A nanobody against ribonuclease VapC

An arginine on one helix, with a glutamate a turn away, marks this site on ribonuclease VapC from Alphaproteobacteria. The binder is a 114-residue nanobody. All structures and binding effects here are computed: plausible, but never measured.

Target: MTAVLDASAALAVIFGEPGEARVRRAMNAGAAMSTVNLAEVVARLARIGRSRDEIARVRESLMAGLAFIDVDESVAVEAGLAIVVTRDHGLSLGDRICLMLAKARGVPVLTADGGMAAVADGLGVTVELIR

Starting binder: DVQLQESGGGLVQAGGSLRLSCAASGSIDSFFIVGWWRQAPGKEREFVARILAAGITILADSVKGRFTISIDSAENTLALQMNRLKPEDTAVYYCFAWNRGDYWGQGTQVTVSS

Numbering is sequential along each chain, with no antibody scheme. That arginine is target Arg24, which meets binder Phe96, Trp98 and Asp102, while its neighbor Glu20 pairs with binder Arg50. Each round makes substitutions in the binder and compares the result with the parent, the best design so far.

Is Ala54Tyr a gain or a loss for binding? Prediction: seemingly neither. In CDR2, tyrosine rests against target Arg57 as alanine does. Binder Leu52 and Ala53 pick up contacts with target Val58 and Arg57, to no evident benefit. The parent stays.

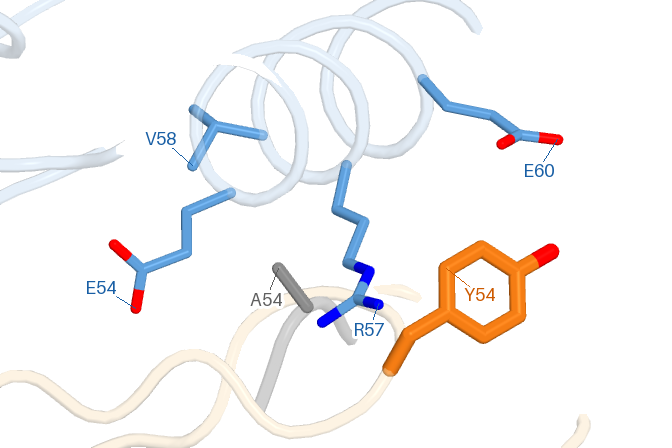
Ala54Tyr near target Arg57, with the old side chain gray, the new one orange and target residues blue. In every panel, a dashed line is a polar contact in that particular model; the text counts only contacts that most of the models share.

Should Phe32Ile be considered a gain-of-binding variant? Prediction: no, it is about neutral. Both side chains at this CDR1 position lie against target Ser61 and Ala64, so the ring seems dispensable. The substitution is not kept.

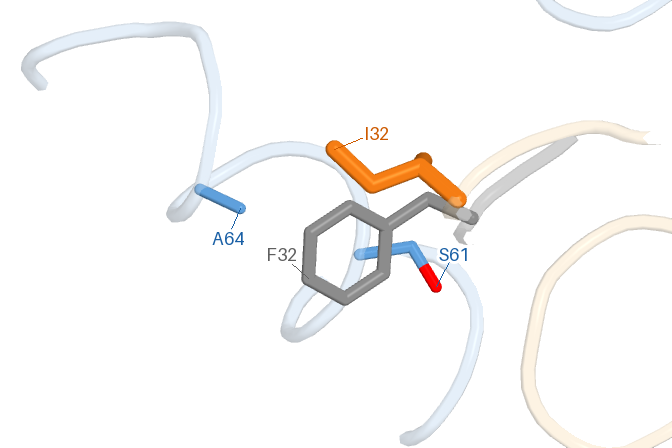
Phe32Ile with target Ser61 and Ala64.

Does Leu52Gln damage the interface? Prediction: yes, binding likely suffers badly. The CDR2 leucine only grazes target Ile14 and Val58, yet the variant cannot be placed reliably on the target. A polar amide may be unwelcome beside these hydrocarbon side chains.

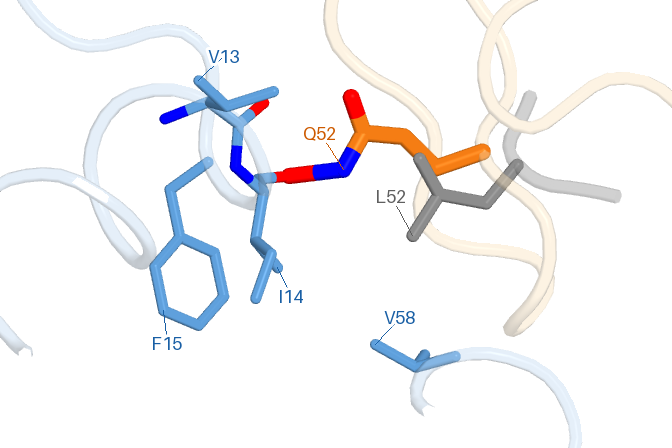
Leu52Gln with target Ile14 and Val58.

What happens to binding with Ala53Val + Ala54Arg + Arg100Asn? Prediction: it decreases. Val53 settles against target Ser61, and Arg54 forms a salt bridge with target Glu60. In CDR3, however, Asn100 loses arginine's hydrogen bond to the target Ala64 backbone, and Gly101 loses its bond to target Asn28. The losses may outweigh the gains, but no substitution can be singled out.

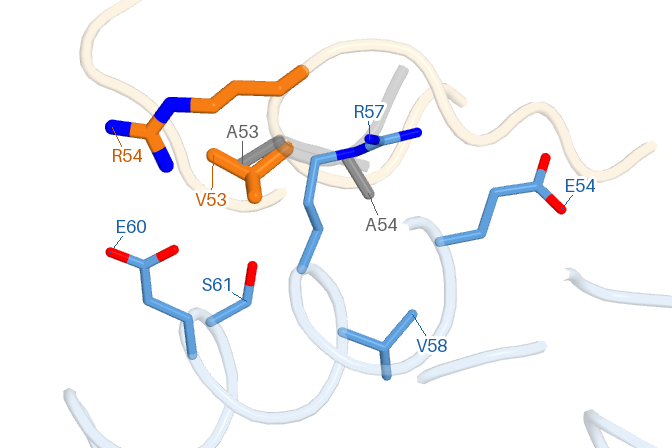
Ala54Arg and Ala53Val with target Arg57, Glu60 and Ser61.

Following Ala53Lys, how does the binder compare with the parent? Prediction: it binds comparably. Lysine, like alanine, just brushes target Ser61, and its charge apparently finds no partner. The starting design remains the parent.

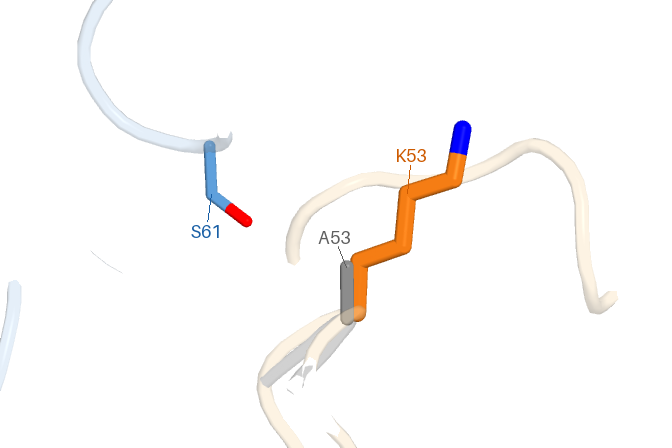
Ala53Lys beside target Ser61.

Is Phe32Leu + Arg50Tyr + Ala54Pro a gain or a loss? Prediction: seemingly a large loss. No dependable binding arrangement emerges. The substitutions disturb residues that meet target Ser61, Glu20 and Arg57, respectively, and proline also constrains the CDR2 backbone. Their effects cannot be separated here.

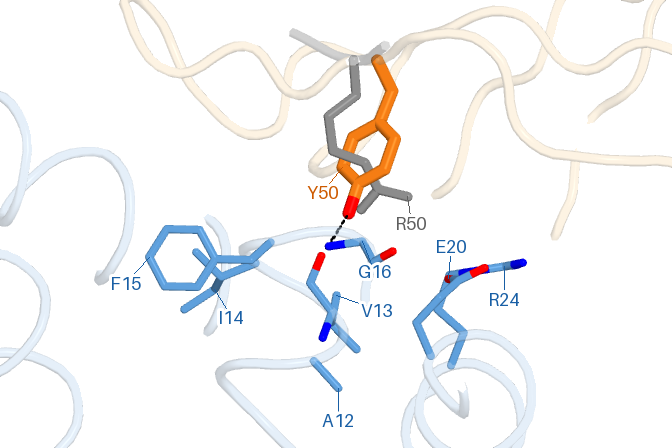
Arg50Tyr with target Val13, Glu20 and Arg24.

Does Arg50Lys + Ile56Tyr + Gly101Leu count as a gain-of-binding variant? Prediction: no, it loses binding. Lys50 preserves the salt bridge to target Glu20 and the hydrogen bond to the target Val13 backbone. Tyr56 adds a hydrogen bond to the target's own Arg50, while Leu101 gives up the backbone bond to target Asn28. These contacts do not pinpoint the cause.

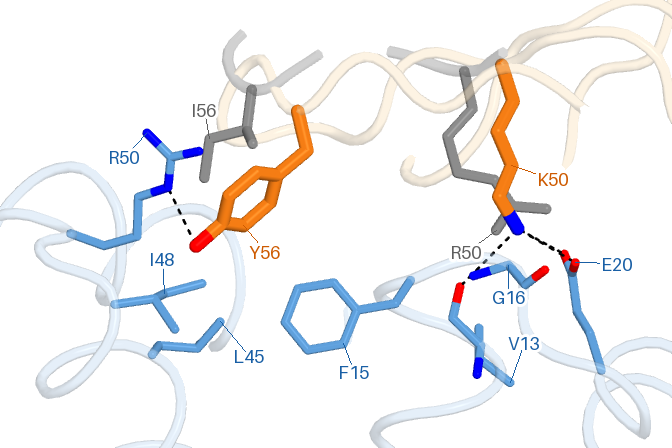
Arg50Lys and Ile56Tyr with target Val13, Glu20 and Arg50.

Is Arg50Glu harmful to the interface? Prediction: yes, binding likely suffers severely. The modelled complex becomes unreliable. Reversing this CDR2 charge puts an acid where arginine pairs with target Glu20, so repulsion is a reasonable explanation. The parent is unchanged.

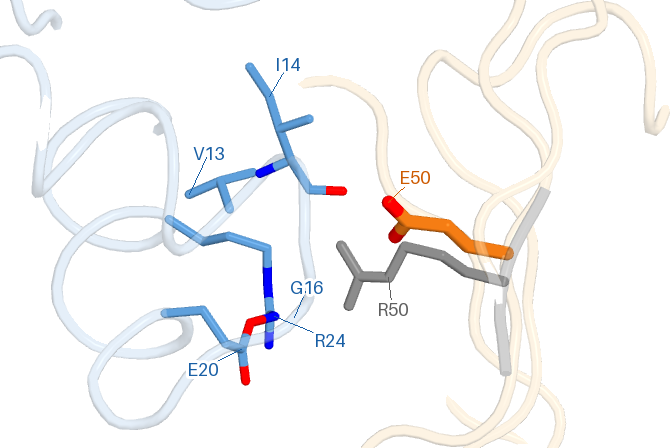
Arg50Glu with target Glu20 and Arg24.

Suppose we introduce Leu52Ile: what happens to binding? Prediction: it increases. Both isomers make only light contact with target Ile14 and Val58, so the contacts do not explain the gain. Branching nearer the backbone might steady the loop. This variant becomes the parent.

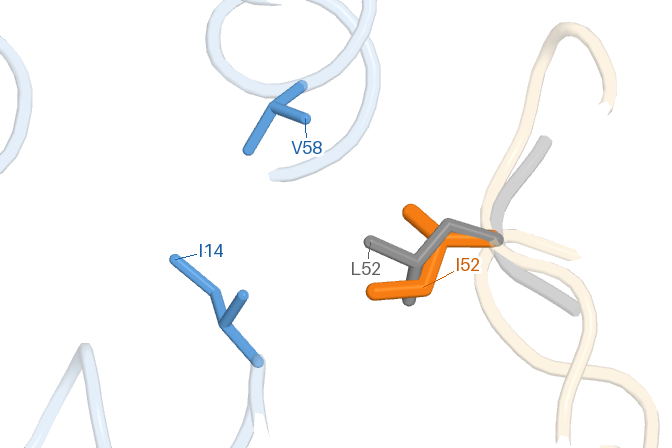
Leu52Ile with target Ile14 and Val58.

After Arg50Tyr, how does the binder compare with the parent? Prediction: it binds comparably. Tyrosine surrenders the bonds to target Glu20 and Val13, but also removes a positive charge near target Arg24, and binder Ala53 gains a backbone hydrogen bond to target Arg57. These effects may cancel, suggesting that the salt bridge is optional. Binder Arg50 stays.

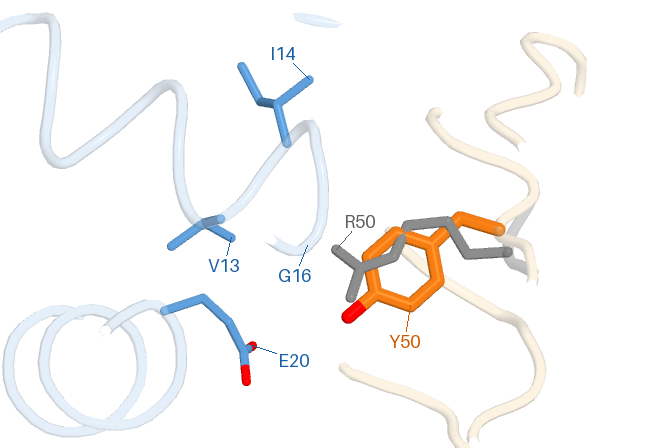
Arg50Tyr with target Val13, Ile14, Gly16 and Glu20.

Is Phe32Leu a gain or a loss? Prediction: seemingly a loss. In this parent, phenylalanine lies against target Ser61 and Leu62, whereas leucine holds only Ser61. The missing contact may matter, though size alone is a poor explanation, since isoleucine is tolerated in the starting design.

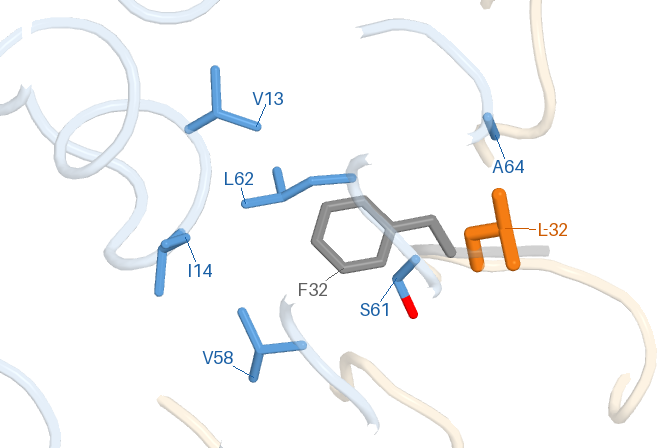
Phe32Leu with target Ser61 and Leu62.

Should Phe32Leu + Asn99Gly + Asp102Glu be considered a gain? Prediction: no, it loses binding. Leu32 reaches target Leu62 this time, Gly99 stays peripheral, and Glu102 preserves the salt bridge to target Arg24. Binder Arg100 loses its bond to target Ala64. Phe32Leu could account for the decline, given its result alone, though evidently not through lost Leu62 contact.

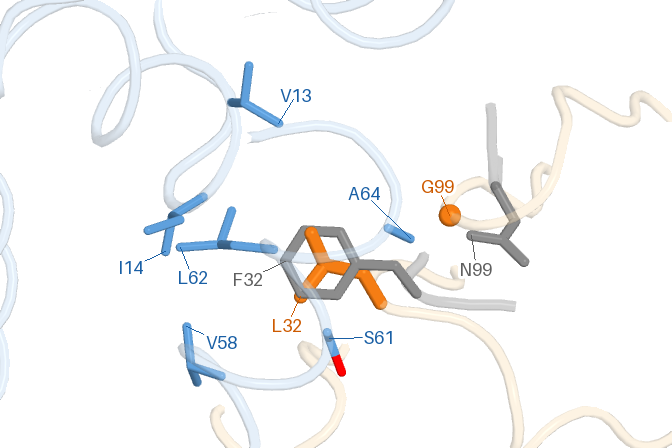
Phe32Leu and Asn99Gly with target Ser61, Leu62 and Ala64.

Does Ile33Leu + Ile52Val + Ala53Val damage the interface? Prediction: yes, binding likely suffers. Leu33 still skims target Val13, and Val53 fits against target Arg57 and Val58. The shorter Val52 no longer reaches Val58, and binder Ile56 leaves target Glu54. Looser CDR2 packing is one possible cause.

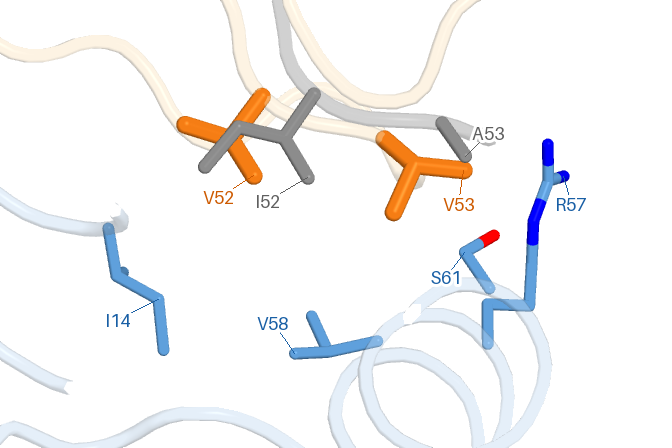
Ala53Val and Ile52Val with target Ile14, Arg57 and Val58.

What does Phe32Tyr + Ile33Lys + Ile52Met do to binding? Prediction: it decreases sharply. There is no trustworthy complex to inspect. A hydroxyl near target Leu62, a charge near target Val13 or a longer chain near target Ile14 could each upset this nonpolar patch. The Leu52Ile design remains the parent.

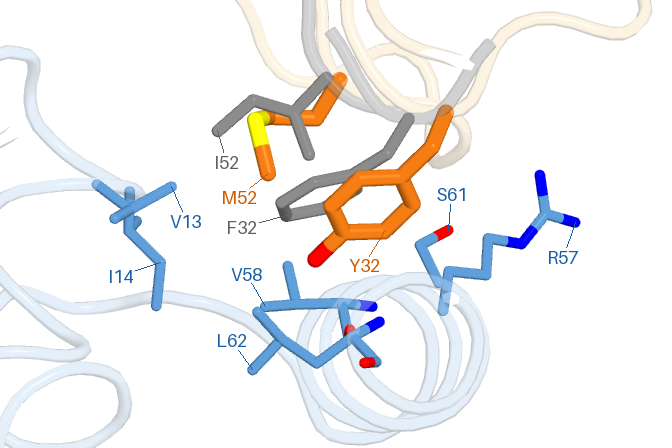
Phe32Tyr and Ile52Met laid onto the parent's pose, with target Ile14, Val58 and Leu62.

Following Arg100Ser, how does the binder compare with the parent? Prediction: it binds comparably. Serine loses arginine's packing and hydrogen bond at target Ala64, while binder Ala53 gains contact with target Arg57. The long CDR3 side chain appears inessential, but the substitution is not carried forward.

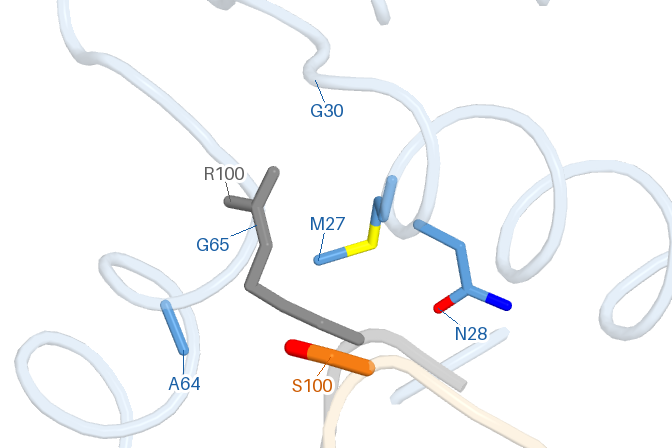
Arg100Ser with target Asn28 and Ala64.

Is Gly101Ala a gain or a loss? Prediction: seemingly a gain. Position 101 loses its backbone hydrogen bond to target Asn28, but binder Arg100 takes over that role, releasing target Ala64. Binder Ile33 and Ile52 now nestle against target Leu62. The added methyl may restrict CDR3 and help seat the binder. This is the new parent.

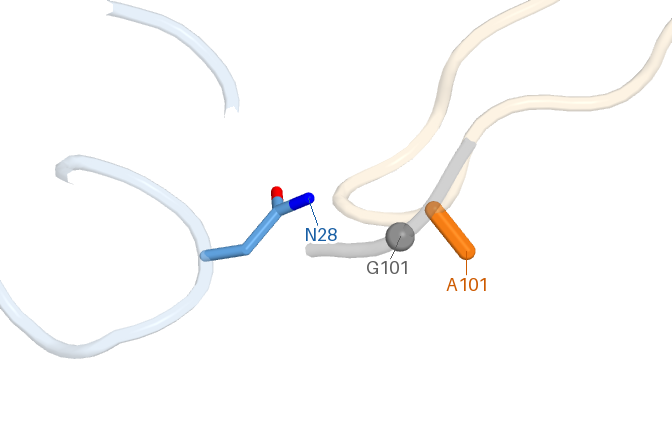
Gly101Ala beside target Asn28.

Does Phe96Tyr + Arg100Tyr + Asp102Glu count as a gain? Prediction: no, it is about neutral. Tyr96 trades packing on target Arg24 for a hydrogen bond, and Glu102 retains the salt bridge. Tyr100 leaves target Asn28 to lie against Met27 and bond to the target backbone at Ser61, Leu62 and Gly65. Binder Ile33 and Ile52 lose Leu62, perhaps offsetting those additions. The parent stays.

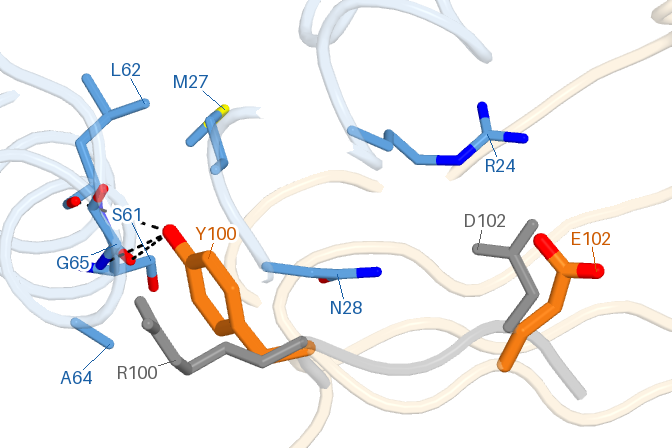
Arg100Tyr and Asp102Glu with target Arg24, Met27, Ser61 and Gly65.

Does Phe32Asp + Ala53Val + Asn99Ser harm the interface? Prediction: no, it likely benefits binding. Asp32 keeps contact with target Ser61 and Leu62 and adds a hydrogen bond to Ser61. Val53 rests on target Arg57 and Val58, where alanine merely brushes Ser61. Position 99 has no steady contact before or after. The new bond and packing may both help, but the credit belongs to the set, which is kept.

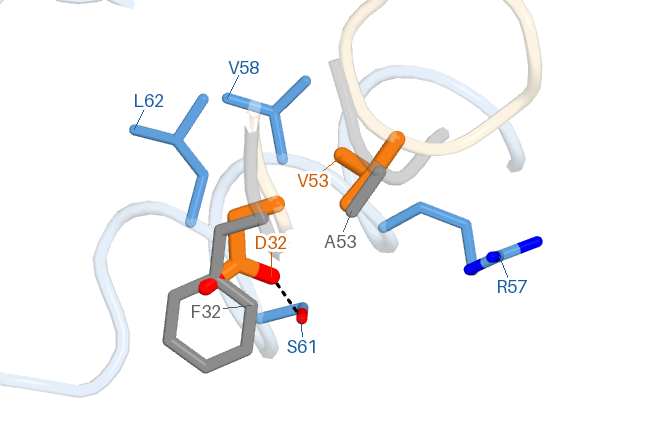
Ala53Val and Phe32Asp with target Arg57, Val58, Ser61 and Leu62.

The best design carries Phe32Asp + Leu52Ile + Ala53Val + Asn99Ser + Gly101Ala. It is predicted to bind far better than the start, with a confidently modelled interface.

Final binder: DVQLQESGGGLVQAGGSLRLSCAASGSIDSFDIVGWWRQAPGKEREFVARIIVAGITILADSVKGRFTISIDSAENTLALQMNRLKPEDTAVYYCFAWSRADYWGQGTQVTVSS

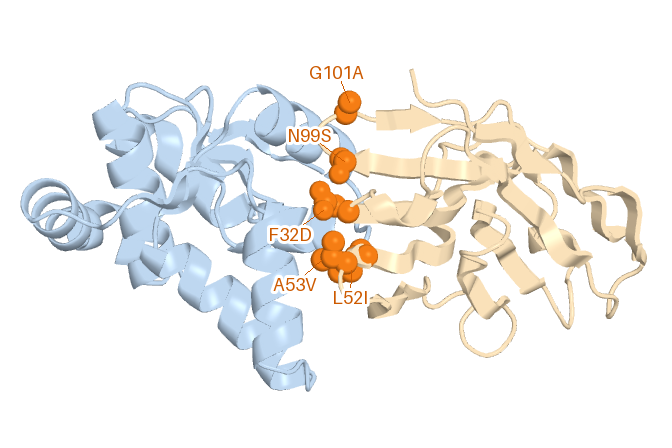
The final complex, target pale blue and binder pale orange, with side chains that differ from the start as orange spheres.

What does this target want? The predictions favor nonpolar side chains against its Ile14, Val58 and Leu62 patch, especially isoleucine at binder position 52, supported by Ile33. They also favor a small alanine at 101. Asp32, bonding to target Ser61, and Val53 are favored together with Ser99, although Val53 also appears in combinations predicted to lose binding.

Around target Arg24, the best model keeps aromatic Phe96 and Trp98 and acidic Asp102, with Trp98 also bonding to target Asn28. Binder Arg50 pairs with target Glu20, though tyrosine serves about as well. Binder Trp37, Phe47 and Ile58 cover target Glu20, Gly16 and Phe15, respectively, but, like Trp98, go untested. Positions 54 and 100 appear to allow some variety.

The predictions argue against glutamate at binder position 50, glutamine at 52 and leucine at 32, and against assuming that an extra hydrogen bond or salt bridge makes a better design.